The target is a DnaD domain protein from Mycoplasmatota.

Target sequence: MNNYGKLIKANLISFNTALLTNYKKLGLDEIDAIIILHLYHQKRDRDDFLSIRSLRLKMTIDQKRLSERIFKLVEQGFIDLFIEDGKKEQFSLNPTIEKLGLCFEENDEVDEQQERKELVQRIVEYTETSYQKTLSPTDLEIINGWVDEGYSYEQMTNAIFDSLKAKKMHLRYADAILISRNQKRNEVPVDPSIKEMLEQVYVKRR

Starting minibinder: SRELKKQLYRYRGRLAFGRSLRADLLDMLANDGTLSDDDRQFIRDYVAKVDRFIAKAIRMIPMLEQMIREAAAS

Predicted structure:
Amino acid sequence: MNNYGKLIKANLISFNTALLTNYKKLGLDEIDAIIILHLYHQKRDRDDFLSIRSLRLKMTIDQKRLSERIFKLVEQGFIDLFIEDGKKEQFSLNPTIEKLGLCFEENDEVDEQQERKELVQRIVEYTETSYQKTLSPTDLEIINGWVDEGYSYEQMTNAIFDSLKAKKMHLRYADAILISRNQKRNEVPVDPSIKEMLEQVYVKRR
Amino acid sequence: SRELKKQLYRYRGRLAFGRSLRADLLDMLANDGTLSDDDRQFIRDYVAKVDRFIAKAIRMIPMLEQMIREAAAS
Repeated sequence: MNNYGKLIKANLISFNTALLTNYKKLGLDEIDAIIILHLYHQKRDRDDFLSIRSLRLKMTIDQKRLSERIFKLVEQGFIDLFIEDGKKEQFSLNPTIEKLGLCFEENDEVDEQQERKELVQRIVEYTETSYQKTLSPTDLEIINGWVDEGYSYEQMTNAIFDSLKAKKMHLRYADAILISRNQKRNEVPVDPSIKEMLEQVYVKRR
Repeated sequence: SRELKKQLYRYRGRLAFGRSLRADLLDMLANDGTLSDDDRQFIRDYVAKVDRFIAKAIRMIPMLEQMIREAAAS
């Protein structure tokens, strides 16, 4: 269970609000959502037994349709059913809470994708201003590759600036500069004989 | 182990629920005279799904019980 799911379970994020905001993303409809809300309220009253008859008294849906929906929710992993040693049958909404937590995590990932998109756009604007020309699809592939490699804004713009100083106003030249600088940093050598010797010493001491 | 016991408890709960649901669905087929032919066919299809759900629980429970016994003996 992720951190958002833990907050929902601890009542620091409202379960009701989390469900009502996200149930469509989970492939649930309004009937499914109302069933889960009733079960959540029932669980808060310390009644852990899943009773279709009791739920039907709280809803307008007929028993056949309600039974089908509850089976579907159990089978699809929204409601967990269990019997512990020496205890009676119980249900848990932990699987629903886990899925809601993933919805919140997905929203954070969308925010990260937006930040990546904005970084790419800043580099494009810097490059087009510096070179005084519009970038090609190949140029955009180069910039996207740099961002995927994890280069900072400063690393990328410094390489573009140095290409400008060399009067080579195209990204293939800046790419060669950026790769060369990063390879020199990544090639800070550990002497292979020293590395091999250290590995042999640590293995023998085990 | 804790995870093996959680899985065992889950299949016990699933088995009990599945059996109760199956009994209710079969009672509907036998005793509810208001069901259309389409309703009857949908219920029979769901009984088949419930039977596969029950069969999985029946297979898993003794396997998990044995795995828990073996883990406790080590």

All structures and outcomes here are computed rather than measured, with each effect drawn from a comparison of predicted interfaces.

## Round 1: Leu21Ile

Leu21Ile, in the binder's first helix, is predicted to be strongly advantageous. Leucine rests against the target's Phe71, while isoleucine keeps that contact and also reaches Ile52. On the binder's second helix, Asp39 now packs against target Lys64, Phe42 meets target Arg65, and Tyr46 hydrogen-bonds to target Ser67. The branched side chain may help both helices settle more closely. This variant becomes the baseline.

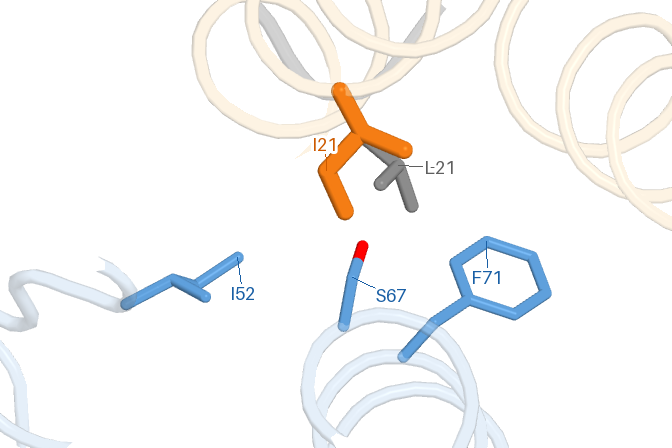
Leu21Ile beside target Ile52, Ser67 and Phe71, with the old side chain gray, the new one orange and target residues blue. In every panel, a dashed line is a polar contact in that particular model; the text follows the consensus of the predictions, so the two can differ.

## Round 2: Phe17Val and Phe53His

Together, Phe17Val and Phe53His are predicted to be severely damaging. In the baseline, Phe17 on the first helix lies against the target's Ile70, Phe71, Val74 and Leu81, and Phe53 on the second covers Phe71, Val74 and Glu75. The variant cannot be placed reliably, so its contacts are unknown. Shrinking one ring and making the other polar probably leaves this hydrophobic patch poorly covered.

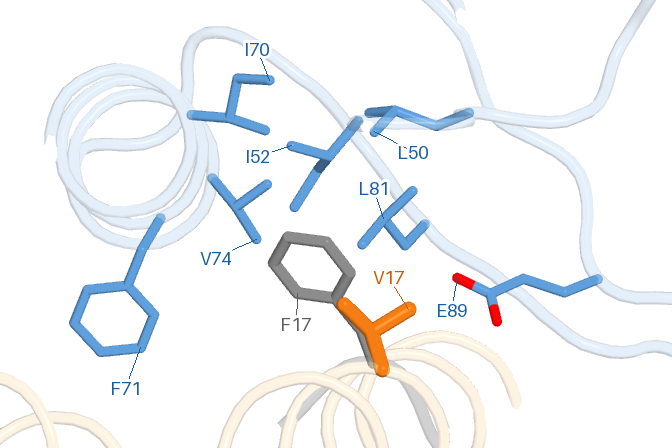
Phe17Val, laid onto the baseline pose, with target Leu50, Ile52, Ile70, Phe71, Val74, Leu81 and Glu89.

## Round 3: Arg14Met and Tyr46Gln

The prediction for Arg14Met with Tyr46Gln is damaging. Arg14, on the first helix, hydrogen-bonds to the backbone of target Val74, whereas methionine only grazes Leu81. Tyr46 packs along the target's Ser67, Glu68 and Phe71 and hydrogen-bonds to the serine and glutamate, but glutamine keeps just the packing on Glu68. Binder Ile21 also leaves Phe71, and binder Phe53 leaves Val74. Either mutation could account for the loss, and neither is kept.

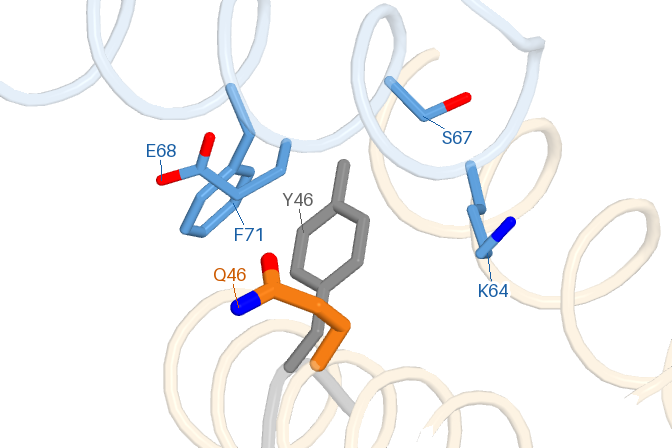
Tyr46Gln beside target Lys64, Ser67, Glu68 and Phe71.

## Round 4: Arg12Leu

Arg12Leu is predicted to be highly damaging. The arginine extends from the first helix to form a salt bridge with Asp85 in a target loop. Leucine has no charge to offer, and the variant has no dependable docked position. That suggests the charge pair helps anchor this end of the binder, so Arg12 stays.

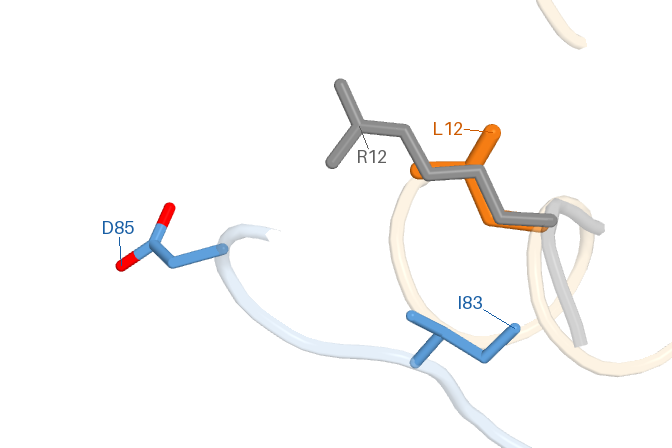
Arg12Leu beside target Ile83 and Asp85.

## Round 5: Ile43Glu

On the second helix, Ile43Glu comes out as damaging in the prediction. Isoleucine packs against target Lys64. Glutamate keeps that packing and adds a salt bridge, but it also brings a negative charge close to target Glu68. Meanwhile, binder Asp39 stops packing on Lys64, and binder Met28 leaves target Gln63. Repulsion and disturbed packing seem to outweigh the new charge pair, and the baseline stands.

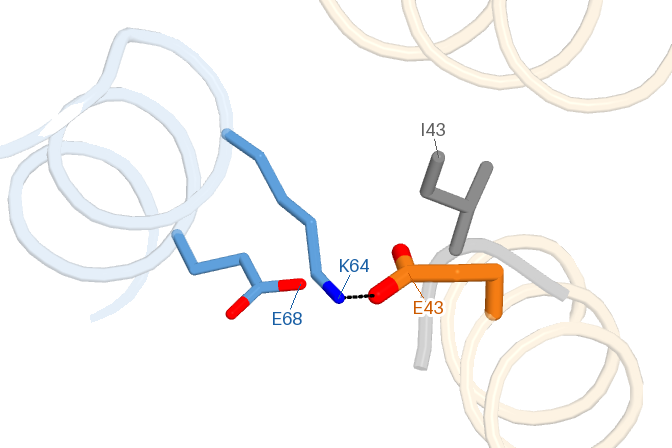
Ile43Glu with target Lys64 and Glu68.

## Round 6: Arg10Leu and Ile43Thr

Combining Arg10Leu with Ile43Thr is predicted to be very damaging. Arg10, on the first helix, forms a salt bridge with Asp80 on a target strand, where leucine can only pack. At binder position 43, the smaller, polar threonine hardly reaches target Lys64. Binder Ile21, Met28 and Asp39 lose packing too. Separate parts of the interface are affected at once, so the cost cannot be assigned to one mutation. Both are dropped.

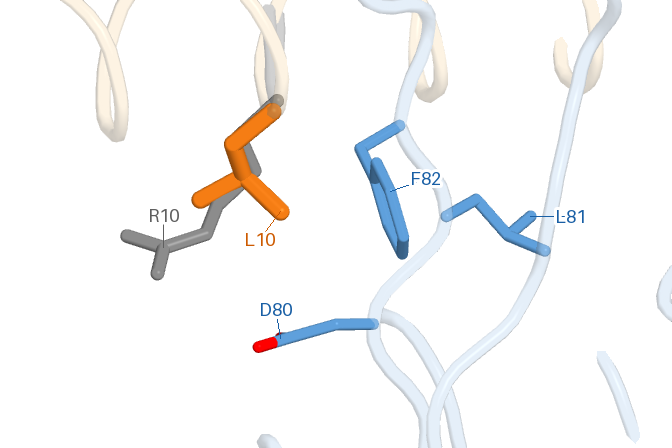
Arg10Leu beside target Asp80, Leu81 and Phe82.

## Round 7: Phe17Leu and Phe53Lys

Phe17Leu plus Phe53Lys is a severely damaging pair in the prediction. Both of the binder's rings ordinarily cover target Phe71 and Val74, and without them no convincing complex emerges. Leucine preserves hydrophobic character, and lysine could in principle pair with target Glu75, but evidently that is not enough. Whether leucine alone would serve at position 17 remains open. The phenylalanines stay.

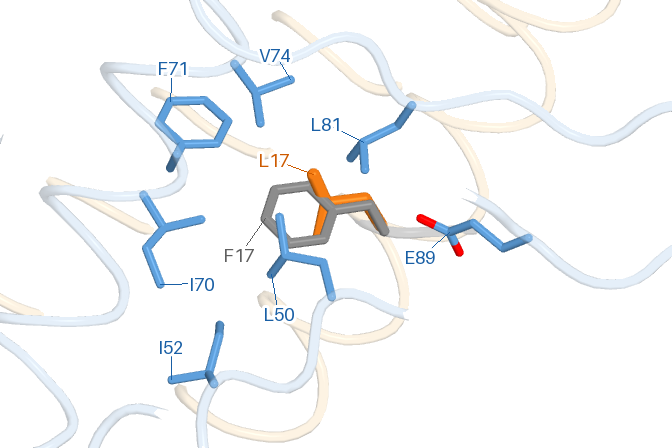
Phe17Leu, superimposed on the baseline pose, with target Leu50, Ile52, Ile70, Phe71, Val74, Leu81 and Glu89.

## Round 8: Asp39Glu

Asp39Glu is predicted to be strongly damaging. Aspartate both packs against target Lys64 and forms a salt bridge with it, while glutamate, one methylene longer, makes only glancing contact. Binder Phe42, Tyr46 and Tyr9 also lose packing on target Arg65, Ser67 and Asp85, respectively. Since the charge is unchanged, the site appears to depend on side-chain length and geometry. Asp39 is retained.

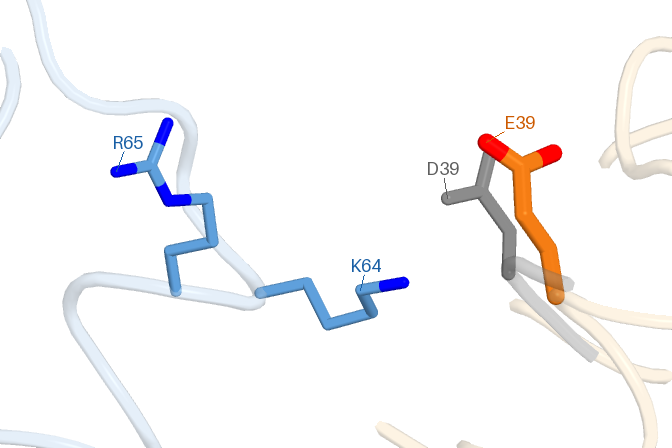
Asp39Glu beside target Lys64 and Arg65.

## Round 9: Ile43Val

Ile43Val is predicted to be tolerated, with essentially no change. Valine largely gives up isoleucine's packing on target Lys64, and binder Met28 loses target Gln63, although binder Phe17 picks up target Ile52. Close packing from position 43 therefore seems dispensable, at least when the replacement is nonpolar. With no gain, the baseline keeps isoleucine.

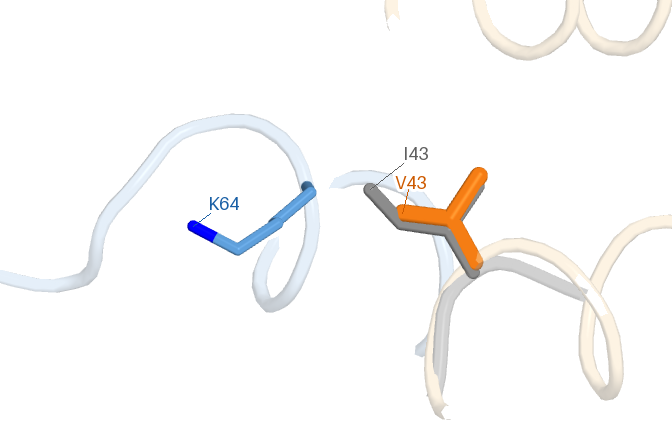
Ile43Val next to target Lys64.

## Round 10: Arg12Asn and Ile21Met

The pairing of Arg12Asn and Ile21Met is predicted to be highly damaging. Asparagine loses the salt bridge to target Asp85 and merely brushes Ile83, and binder Tyr9 loses its own hydrogen bond to Asp85. Methionine stays on target Phe71 but trades Ile52 for Ser67. Round 4 makes the missing arginine a likely cause, though methionine may contribute. Neither is carried forward.

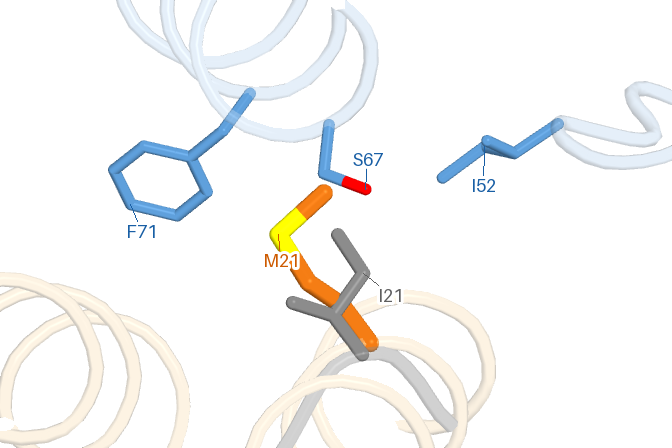
Ile21Met with target Ile52, Ser67 and Phe71.

## Round 11: Tyr9His

Near the start of the first helix, Tyr9His is predicted to be very damaging. Tyrosine lies along the target loop from Ile83 to Asp85, with a backbone-to-backbone hydrogen bond to Ile83 and a hydrogen bond to Asp85. Histidine preserves the backbone bond and the packing on Ile83 and Glu84, but loses Asp85 entirely. Binder Ile21 also comes off target Phe71. The shorter side chain probably cannot span the loop, and tyrosine stays.

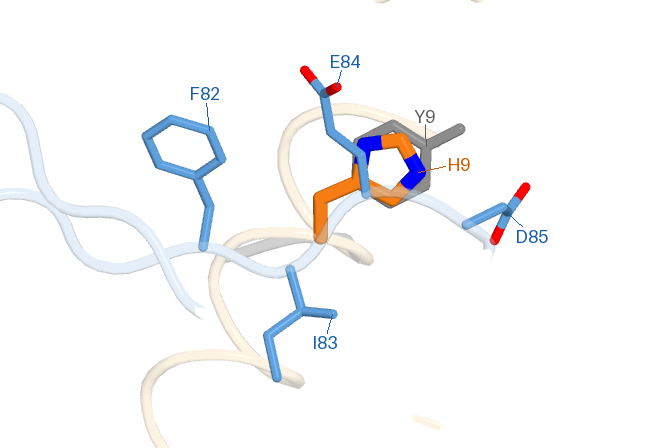
Tyr9His beside target Phe82, Ile83, Glu84 and Asp85.

## Round 12: Ala16Ser and Lys56Glu

Ala16Ser and Lys56Glu are together predicted to be advantageous. Ala16, on the first helix, scarcely meets the target's Ile83 and Glu89, whereas serine hydrogen-bonds to Glu89. Position 56, on the second helix, makes no consistent target contact as either lysine or glutamate. The new hydrogen bond is a plausible explanation, but the charge reversal could act indirectly, and the two are not tested apart. Both enter the baseline.

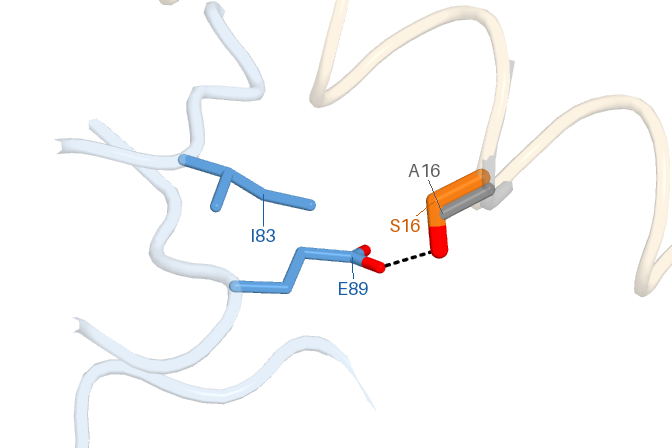
Ala16Ser with target Ile83 and Glu89.

## Round 13: Phe53Tyr

For Phe53Tyr, the predicted effect is strongly damaging. Phenylalanine contacts the target's Phe71, Val74 and Glu75, but tyrosine holds only Phe71. Hydrogen bonds from binder Arg14 to the target's Val74 backbone and from binder Tyr46 to target Ser67 also disappear. The added hydroxyl may be hard to accommodate here, displacing the ring and its neighbors. Phe53 remains.

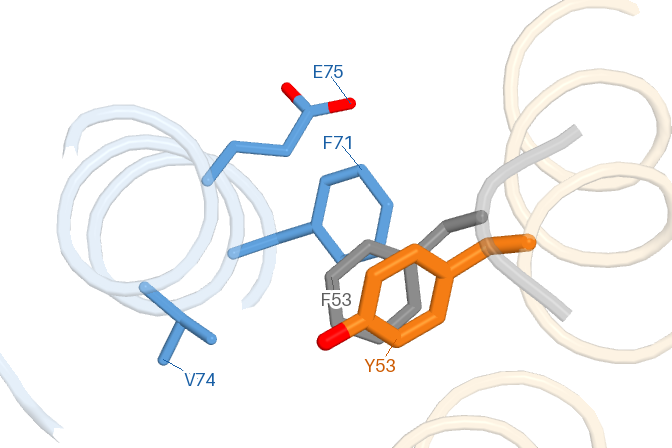
Phe53Tyr beside target Phe71, Val74 and Glu75.

## Round 14: Arg10Val

Arg10Val is predicted to be damaging. Valine packs against target Asp80 but cannot replace arginine's salt bridge, and the other contacts hold. This points to the charge pair itself as useful, in keeping with round 6, where leucine also removes it. The baseline is unchanged.

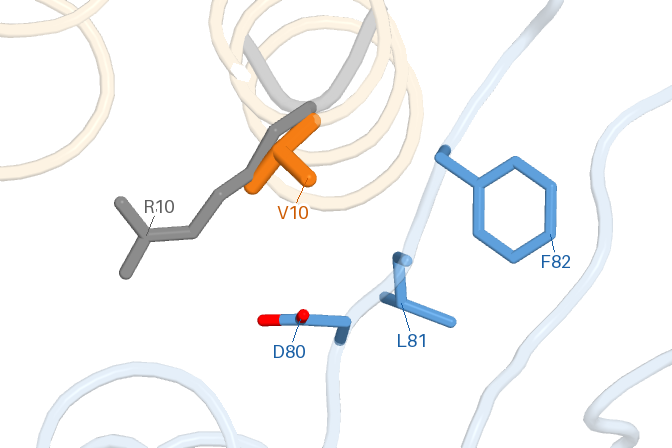
Arg10Val with target Asp80, Leu81 and Phe82.

## Round 15: Ile21Ser

Ile21Ser registers as damaging in the prediction. In the current baseline, isoleucine makes only light contact with target Ile52 and Ser67, as does serine, so the direct contacts explain little. Binder Phe17 does lose target Val74, while binder Arg14 gains packing there. Nonpolar bulk at position 21 may help hold the nearby ring in place, and isoleucine is kept.

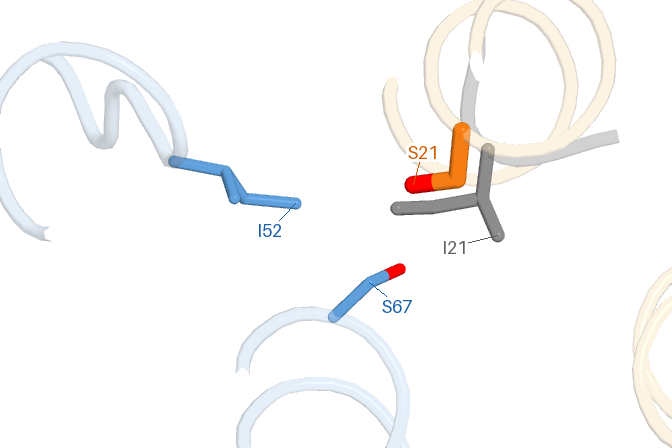
Ile21Ser beside target Ile52 and Ser67.

## Round 16: Tyr46Leu

Tyr46Leu is predicted to be advantageous. Leucine gives up tyrosine's hydrogen bonds to target Ser67 and Glu68 but still packs on both, and on Phe71. Binder Phe17 now reaches target Leu50, and binder Ile21 packs on Ser67. Nonpolar coverage thus seems to matter more here than hydrogen bonding, which also fits glutamine's showing in round 3. The smaller side chain may let the first helix sit closer. Leu46 joins the baseline.

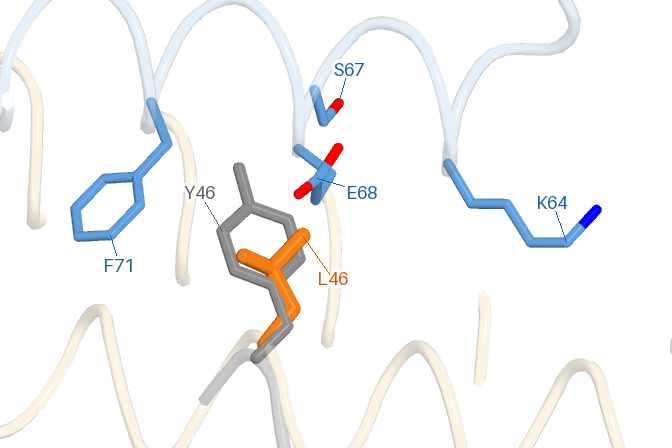
Tyr46Leu with target Lys64, Ser67, Glu68 and Phe71.

## Round 17: Asp39Pro and Val50Arg

Asp39Pro with Val50Arg is predicted to be severely damaging, leaving no trustworthy binding arrangement. Both sit in the second helix, where Asp39 pairs with target Lys64 and Val50 packs on target Phe71. Proline removes the charge and may distort the helix, while arginine brings a long, charged side chain to a hydrophobic contact. Either could be responsible, and both are discarded.

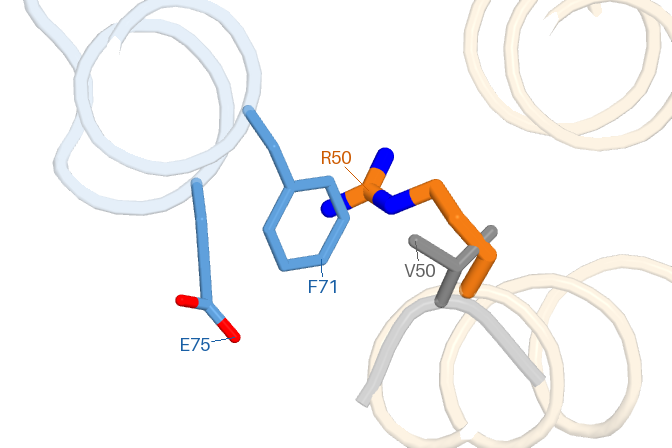
Val50Arg, overlaid on the baseline pose, with target Phe71 and Glu75.

## Round 18: Leu46Lys and Phe53Asp

Taken together, Leu46Lys and Phe53Asp are predicted to be highly damaging. In the baseline, Leu46 covers the target's Ser67, Glu68 and Phe71, and Phe53 covers Phe71 and Val74. The variant's placement is too uncertain to read contacts from. Charged side chains on both sides of target Phe71 are probably a poor match, and aspartate may also be repelled by target Glu75. The baseline stands.

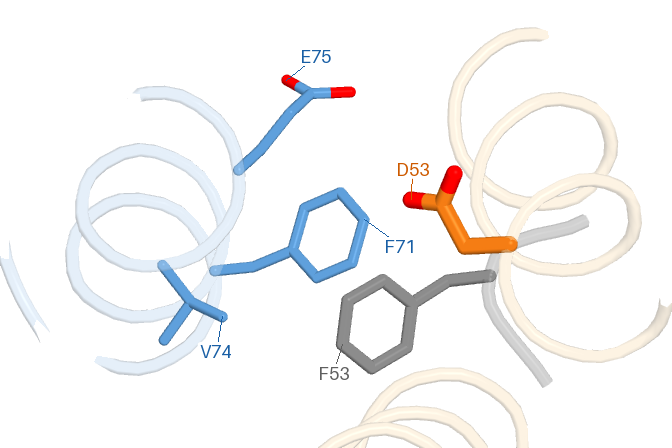
Phe53Asp, placed on the baseline pose, with target Phe71, Val74 and Glu75.

## What the target wants

The best design is the round 16 baseline, carrying Leu21Ile, Ala16Ser, Lys56Glu and Tyr46Leu. Its interface is confidently modelled and is predicted to be far better than the starting one.

Final sequence: SRELKKQLYRYRGRLSFGRSIRADLLDMLANDGTLSDDDRQFIRDLVAKVDRFIAEAIRMIPMLEQMIREAAAS

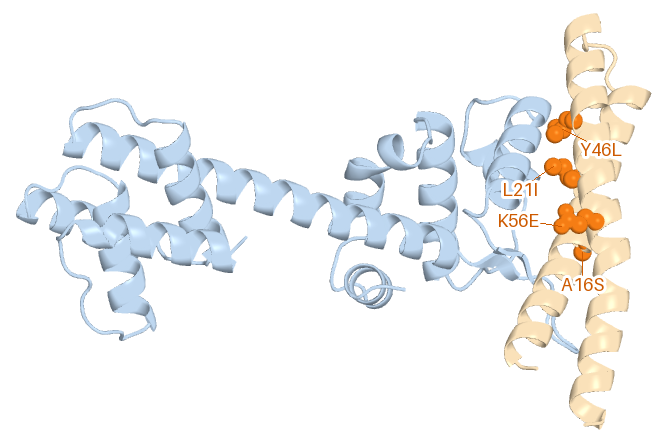
The whole final complex, with the target pale blue, the binder pale orange and side chains that differ from the start as orange spheres.

The predictions favor nonpolar coverage of the target's Phe71, Val74 and their neighbors. Binder Phe17 and Phe53 carry much of it, with Val50 and Lys49 also resting on Phe71, although Phe17 and Val50 are only ever changed alongside another residue. Isoleucine is preferred at binder position 21 and leucine at 46.

Around that patch, they favor well-placed polar partners: binder Arg10 for target Asp80, Arg12 and the long Tyr9 side chain for Asp85, and the short Asp39 for Lys64. Binder Ser16 adds a hydrogen bond to target Glu89, though its benefit cannot be separated from that of Glu56. Binder position 43 accepts isoleucine or valine.

They argue against removing those salt bridges, putting charged or polar groups on the hydrophobic patch, and placing an acid at position 43, near target Glu68. Even conservative mutations need care, since Asp39Glu and Phe53Tyr are both predicted to be strongly damaging.